Designing a minibinder against ketohydroxyglutarate aldolase

Our target is ketohydroxyglutarate aldolase from Hyphomicrobiales.

The target sequence is: MAEIGILVMVDKDRQSDLDQVAKALEARGLRVEQKLPRFRTITGTADSSLIEQLKTVQGVASVRPQQGVQLPPMGDDIPQ

The starting binder sequence is: MSKRQRIYNLAYNLAQLRIALESPEDKDEYYNGGMENIDEMYDELGDPEGARLFKRYFRAVIAAA

A model of the two together, with the target as the first chain:
Amino acid sequence: MAEIGILVMVDKDRQSDLDQVAKALEARGLRVEQKLPRFRTITGTADSSLIEQLKTVQGVASVRPQQGVQLPPMGDDIPQ
Amino acid sequence: MSKRQRIYNLAYNLAQLRIALESPEDKDEYYNGGMENIDEMYDELGDPEGARLFKRYFRAVIAAA
Repeated sequence: MAEIGILVMVDKDRQSDLDQVAKALEARGLRVEQKLPRFRTITGTADSSLIEQLKTVQGVASVRPQQGVQLPPMGDDIPQ
Repeated sequence: MSKRQRIYNLAYNLAQLRIALESPEDKDEYYNGGMENIDEMYDELGDPEGARLFKRYFRAVIAAA
């Protein structure tokens, strides 16, 4: 029952159809946050149980949970 | 979640997708097109500093791979 971040990669052949793929994902329960056509990526949130349904959308190459990464201390702690 | 944390999460996850691409041509198209996409997205949000921060994080994740 967990709402999680979702990362959808779209097939290269469908890069120009990202809006259409995003609408299909929304119909299946993805709350779309960003459409990034040049990254072939749609980001959003969904219940974790929906991942398999989202994978069935035509034009989807992969669906995976976004990794929750800790922001490193980027100030002076990461000198070059 | 803070603004910087959100930007880092996006940059990290997209950088991992670029790292996973096998073709040098795909990697280059992903990077160059992606940077243009980021500029456009943050301009629409009225947040050009977000774009600069994203690019810094994106490049750092790629360089560490």

Every structure and every change in binding here is a computational prediction, and none has been confirmed by measurement.

In the first trial, grafting N37E and K55R onto the starting design, our baseline, leaves its predicted grip essentially unchanged. Asn37, in the binder's second helix, lies against target Leu36, Arg38 and Phe39 and hydrogen-bonds to the Arg38 backbone. Glutamate keeps that bond and trades contact with Phe39 for Pro37. Position 55, in the third helix, makes no lasting contact as lysine or arginine. We keep neither mutation.

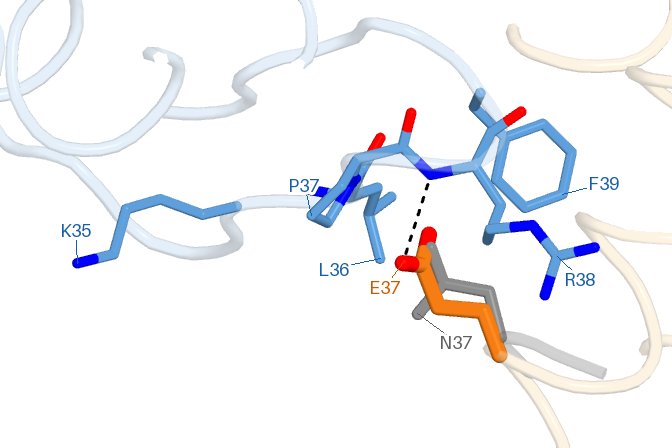
N37E beside target Leu36, Pro37, Arg38 and Phe39, with the old side chain in gray, the new one in orange and target residues in blue. The close-ups each come from a single predicted structure, whose polar contacts are dashed; the description keeps to bonds found in a majority of the models.

Relative to the baseline, L17Q strengthens the predicted association. Leu17, in the binder's first helix, rests against target Arg64. Glutamine instead lies against target Met9 and hydrogen-bonds to target Thr41, both on strands. The likely benefit is that its amide gives the threonine a polar partner, which leucine cannot do. L17Q joins the baseline.

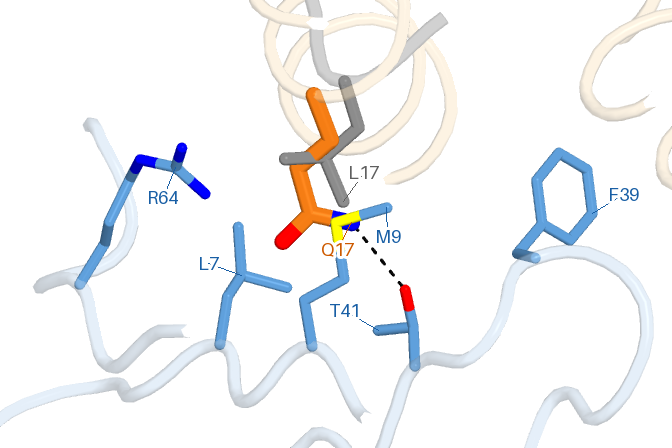
L17Q with target Leu7, Met9, Phe39, Thr41 and Arg64.

Next is the F54W variant, whose computed binding is on par with the baseline. Both rings reach target Phe39 from the binder's third helix. With tryptophan, binder Tyr30 and Phe58 each lose an interaction with Phe39, and binder Gln5 loses its hydrogen bond to target Leu71. The larger ring offers no net gain, so Phe54 stays.

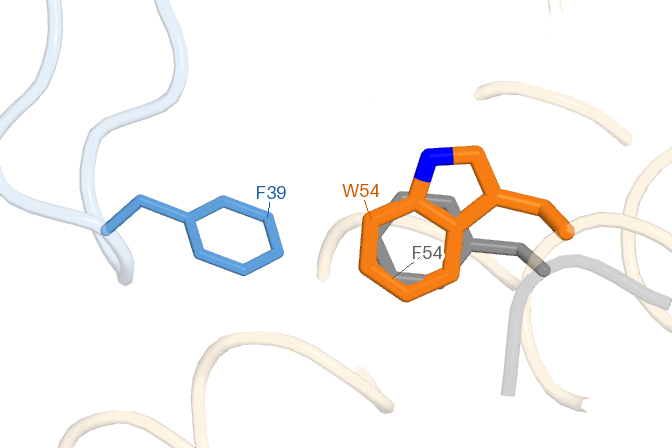
F54W next to target Phe39.

With N37I in place, the binder is predicted to underperform the baseline. Isoleucine still touches target Arg38 and Phe39, but gives up asparagine's contact with Leu36 and its hydrogen bond to the Arg38 backbone. A nonpolar side chain that branches close to the main chain may fit this spot poorly, and it is also less comfortable in a helix than a straight chain. We discard it.

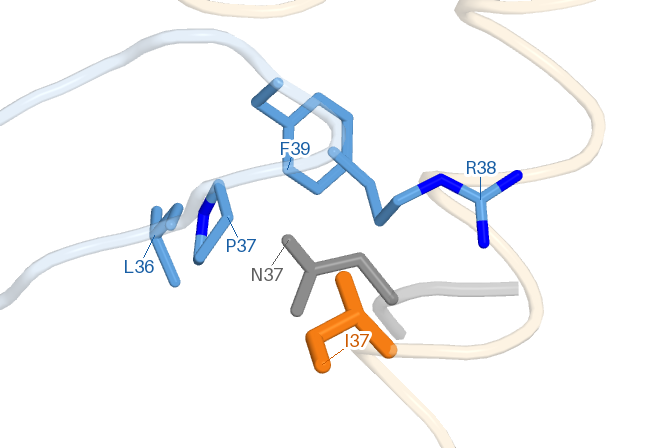
N37I with target Leu36, Pro37, Arg38 and Phe39.

Upon Y12L, the complex is expected to form about as readily. Tyr12, in the binder's first helix, covers Gln67 and Val69 in a target loop, whereas leucine only grazes them. Binder Tyr8 also loses touch with target Gln70. This packing appears dispensable, but removing it gains nothing, so the tyrosine remains.

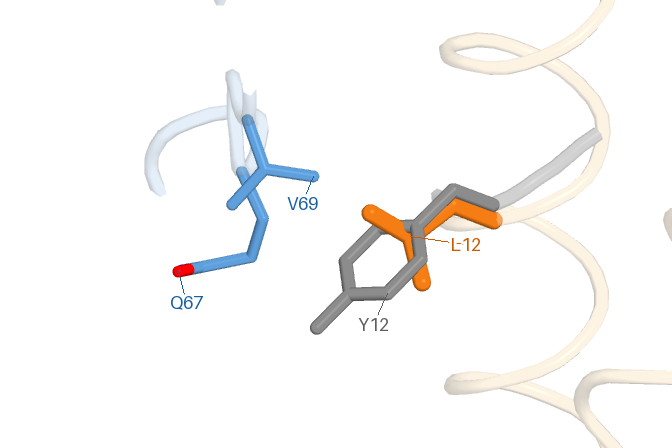
Y12L beside target Gln67 and Val69.

Grafting R4M and Y57L onto the baseline leaves the modelled grip much as it was. Arg4, near the start of the binder's first helix, only brushes target Leu71 and Ile78, and methionine only brushes Leu71. In the third helix, Leu57 fails to keep the tyrosine's contact with target Leu71. These look like peripheral contacts, and neither mutation is retained.

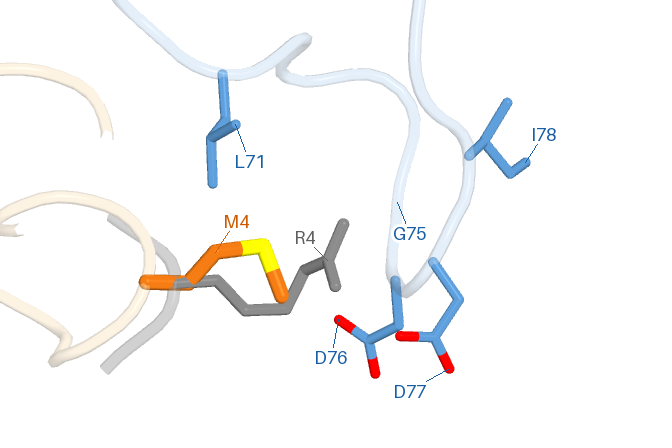
R4M near target Leu71, Asp76, Asp77 and Ile78.

Relative to the baseline, F54A makes little difference to the predicted association. Alanine is too short to reach target Phe39 as the ring does. Meanwhile, binder Glu40 gains a salt bridge with target Arg38 and binder Tyr57 meets target Pro79, which may compensate. Since neither enlarging nor shrinking position 54 shifts the outcome, it seems a tolerant site. We keep Phe54.

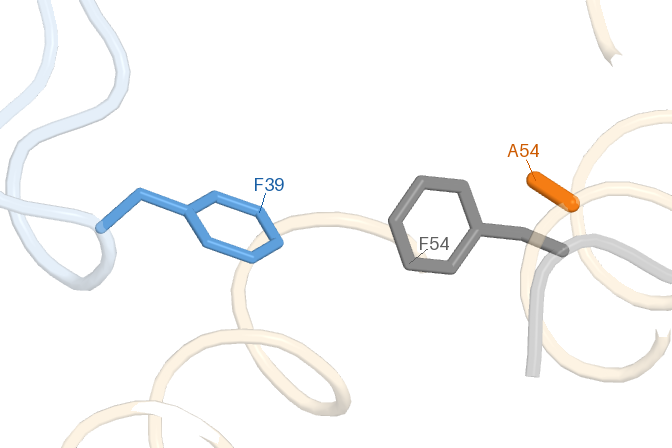
F54A next to target Phe39.

For the R4N variant, computed binding is again level with the baseline. Asparagine, like the arginine it replaces, makes only glancing contact with target Leu71. A salt bridge appears elsewhere, between binder Arg56 and target Asp77, without any evident benefit. The baseline stands.

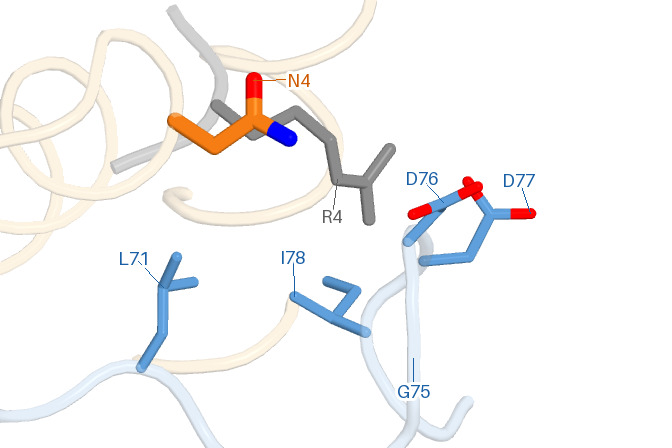
R4N near target Leu71, Asp76, Asp77 and Ile78.

With Y12R and E36P in place, the binder falls short of the baseline in the prediction. Arg12 only skims target Gln67 and Gly68, and Pro36, in the binder's second helix, loses the glutamate's salt bridge to target Arg38. The whole binder shifts. Its Glu40 picks up Arg38, but its Gln5 loses the hydrogen bonds to the backbone of target Val69 and Leu71. Proline can distort a helix, and Y12L has already shown that the tyrosine can go, but the arginine could also be responsible. We cannot separate the two, and drop both.

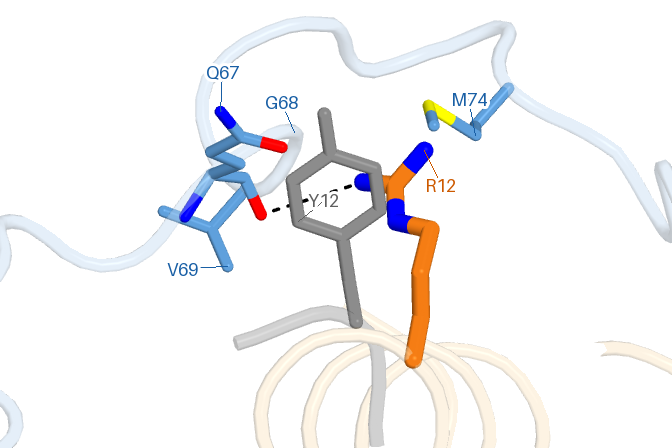
Y12R with target Gln67, Gly68, Val69 and Met74.

Upon R4K, the complex is predicted to form as readily as before. Lysine settles against target Asp76 and makes a salt bridge that arginine does not. A charge pair at the edge of an interface competes with water and often yields little, which may be the case here. None of the replacements at position 4 has helped, so Arg4 stays.

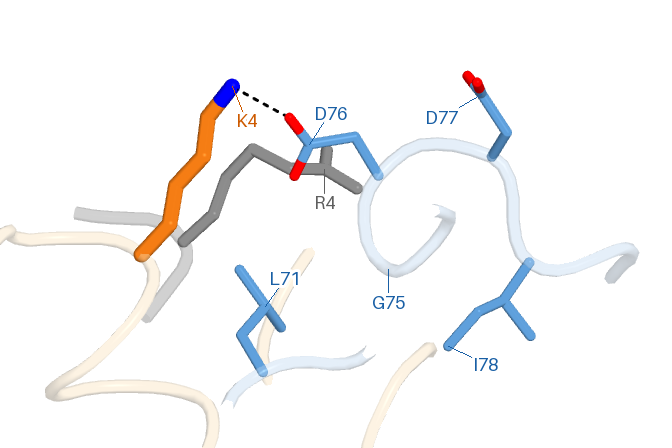
R4K near target Leu71, Asp76, Asp77 and Ile78.

Grafting R18W and N37Q onto the baseline improves its predicted grip. Position 18, in the binder's first helix, has no persistent target contact before or after. Gln37 preserves asparagine's hydrogen bond to the target Arg38 backbone and its contact with Leu36. Around target Phe39, binder Met35 moves in, while Gln37 and Phe58 lose contact and Tyr30 loses a hydrogen bond. Glutamine generally suits a helix better than asparagine, but the contacts do not clearly explain the gain, and neither mutation is tested alone. Both enter the baseline.

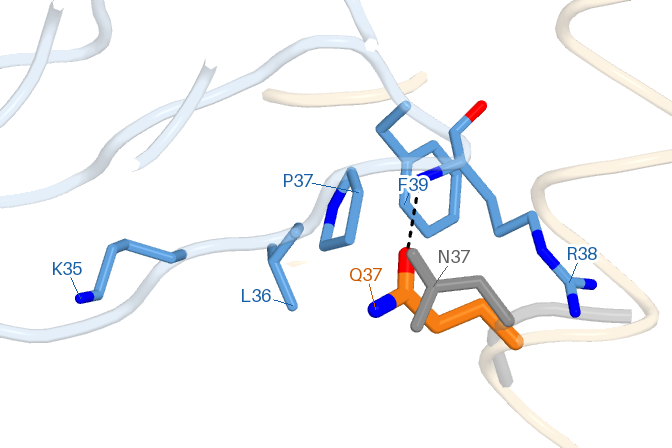
N37Q with target Leu36, Pro37, Arg38 and Phe39.

Relative to this baseline, the reversal Q17L weakens the modelled association. Leucine lies against target Leu7 and Met9 just as glutamine does here, but the hydrogen bond to target Thr41 disappears. Binder Asn13 also loses contact with Leu7. We have now seen the swap in both directions, and both suggest that the polar link to Thr41 matters. Gln17 stays.

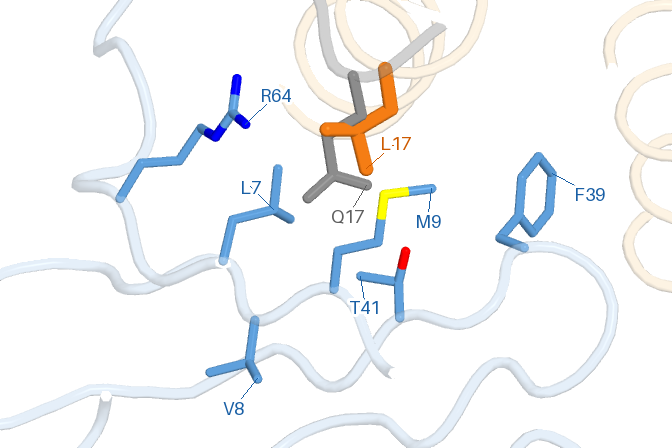
Q17L with target Leu7, Met9, Phe39, Thr41 and Arg64.

Now take the L10F variant, whose predicted binding is stronger than the baseline's. Leu10, in the binder's first helix, hardly reaches target Gln34 and Leu36. Phenylalanine sits properly against Leu36, and neighbouring binder Asn9 gains a hydrogen bond to the backbone of target Val69. The larger ring probably fills spare room beside a hydrophobic strand residue. We carry L10F forward.

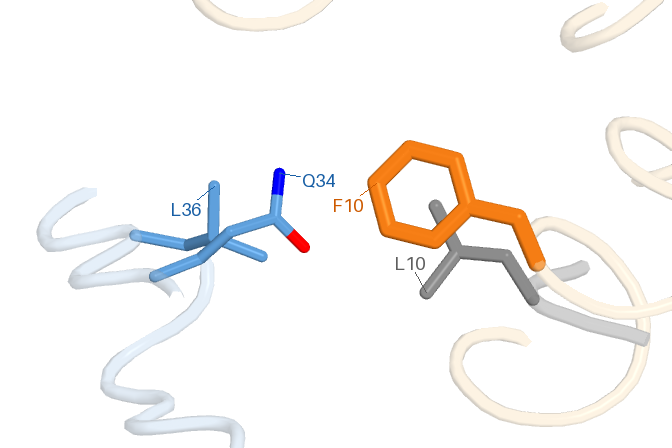
L10F beside target Gln34 and Leu36.

With L21E in place, the binder is predicted to do far worse than the baseline. Leu21, in a binder loop, covers target Met9. Glutamate gives that up and forms a salt bridge with target Arg40, while binder Met35 loses contact with target Phe39. The new charge pair apparently cannot repay the loss of hydrophobic cover, even with binder Tyr30 also engaging Arg40. We keep the leucine.

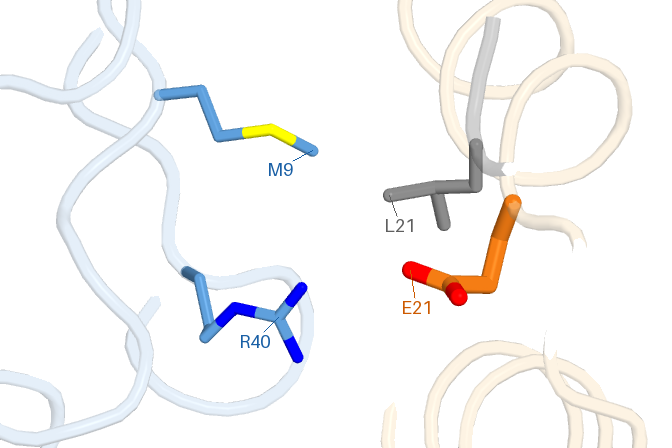
L21E with target Met9 and Arg40.

Upon Q17L together with M41E, the complex is expected to form much less readily. Leu17 touches target Met9, Thr41 and Arg64, but again lacks glutamine's hydrogen bond to Thr41. In the binder's second helix, Met41 only brushes target Gln34 and Leu36, whereas Glu41 presses a charged side chain against the nonpolar Leu36. Q17L alone was unfavorable on an earlier baseline, and the glutamate may add to the damage, though its share is uncertain. Both are rejected.

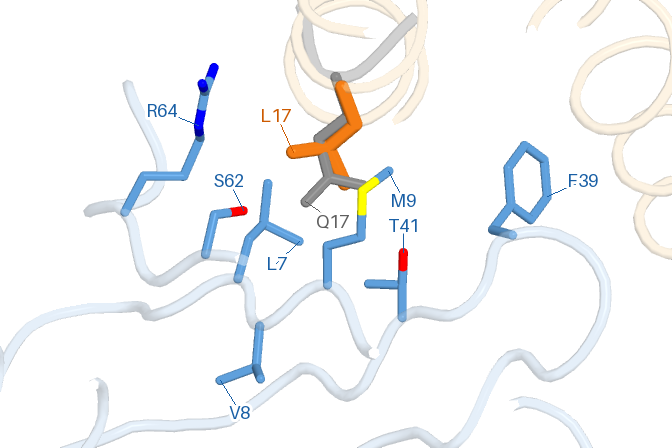
Q17L with target Leu7, Met9, Thr41, Ser62 and Arg64.

Grafting Q37V onto the baseline greatly loosens its computed grip. Valine, like isoleucine before it, touches target Arg38 and Phe39 but loses Leu36 and the hydrogen bond to the Arg38 backbone. Binder Leu14 also parts from target Leu36, and binder Met35 from target Phe39. Both of these beta-branched residues fare badly here, which suggests that their shape disturbs the surrounding packing. Gln37 remains.

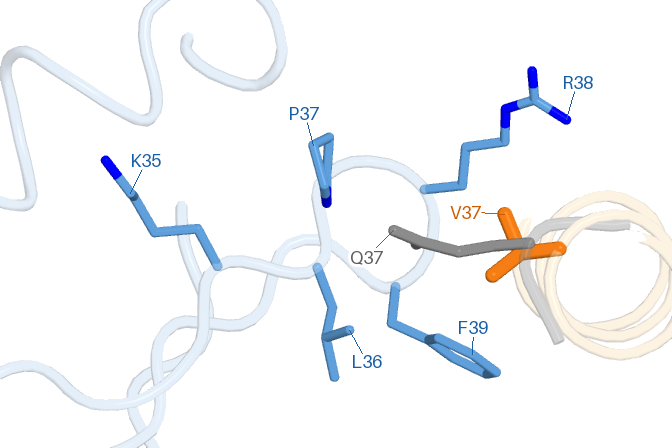
Q37V with target Leu36, Pro37, Arg38 and Phe39.

Relative to the baseline, G33P with Q37G leaves the predicted association about the same. Position 33, in the binder's second helix, only grazes target Arg38 either way. Gly37 likewise just grazes Arg38, giving up glutamine's packing and hydrogen bond, while binder Tyr8 and Ala60 gain contact with target Ile78. So that bond is not indispensable, and its loss may not be the whole problem with valine and isoleucine. The proline or the new contacts could be compensating, however. We adopt neither mutation.

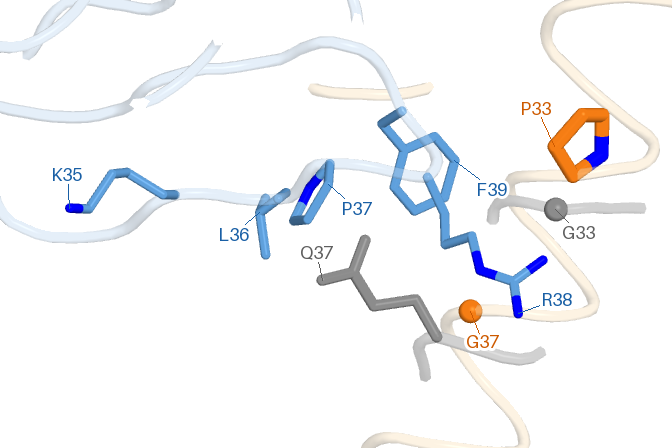
Q37G and G33P with target Leu36, Pro37, Arg38 and Phe39.

The Y8L variant has modelled binding on par with the baseline. Tyr8, in the binder's first helix, spreads across the target loop from Val69 to Pro72, whereas leucine scarcely reaches Val69. Binder Gln5 also loses its contacts with target Gln70 and Leu71. The contacts do not explain why so much can go at so little cost. Tyr8 stays.

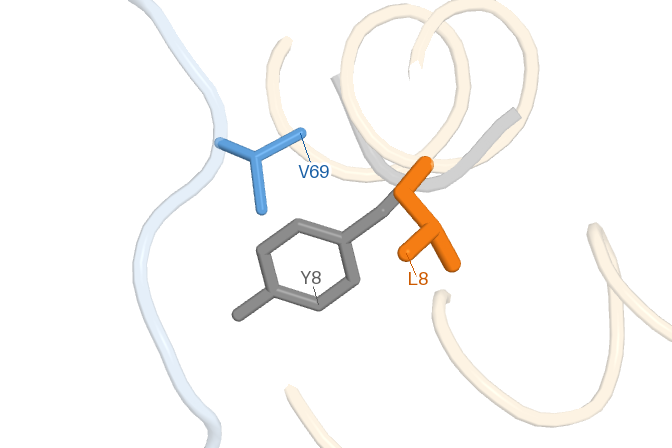
Y8L beside target Val69, with the old binder laid onto the new pose.

With M35F in place, the binder is predicted to match the baseline. Met35, in the binder's second helix, touches target Phe39, but phenylalanine finds no stable contact. Binder Leu14, Tyr30, Ile38 and Phe54 also surround Phe39 in the baseline, which may make this contact expendable. We keep the methionine.

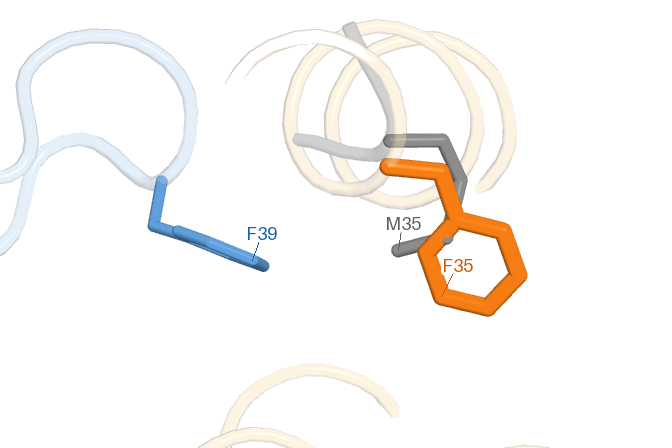
M35F near target Phe39.

The best design overall therefore carries L10F, L17Q, R18W and N37Q. It is predicted to bind far better than the starting design, and its modelled interface is a confident one.

Its sequence is: MSKRQRIYNFAYNLAQQWIALESPEDKDEYYNGGMEQIDEMYDELGDPEGARLFKRYFRAVIAAA

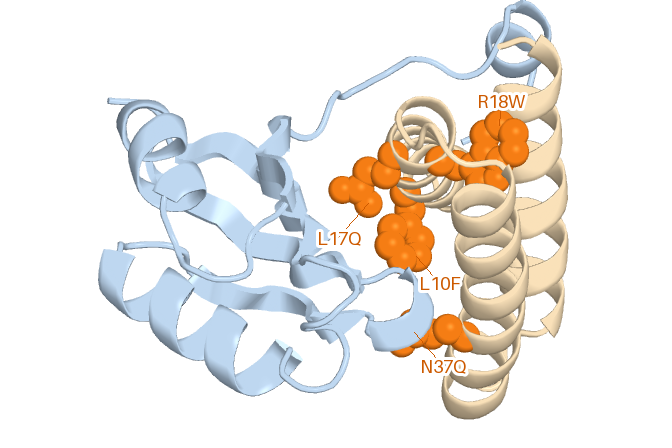
The whole final complex, with the target in pale blue, the binder in pale orange and the side chains that differ from the start as orange spheres.

So what does this target want? The predictions favor hydrophobic cover over its Met9, Leu36 and Phe39, with well-placed polar partners alongside. On the binder, the clearest preferences are for phenylalanine at 10 against target Leu36, glutamine at 17 to hydrogen-bond with target Thr41, and leucine at 21 over target Met9. At binder position 37 they favor an unbranched polar side chain that reaches the target Arg38 backbone, with the best design pairing glutamine there with Trp18.

Binder Leu14, Tyr30 and Ile38 enclose target Phe39, and binder Gln5, Asn9 and Asn13 hydrogen-bond to the backbone of the target loop from Gln67 to Leu71, although no trial mutates these residues. Binder positions 4, 8, 12, 35, 54 and 57 accept the replacements that leave the outcome level, but offer no gain.

The predictions argue against valine or isoleucine at binder position 37, leucine at 17, with or without glutamate at 41, and the combination of Arg12 with Pro36. They also caution against chasing salt bridges: one added at the rim brings no predicted benefit, and one that replaces the leucine over target Met9 comes with a large predicted loss.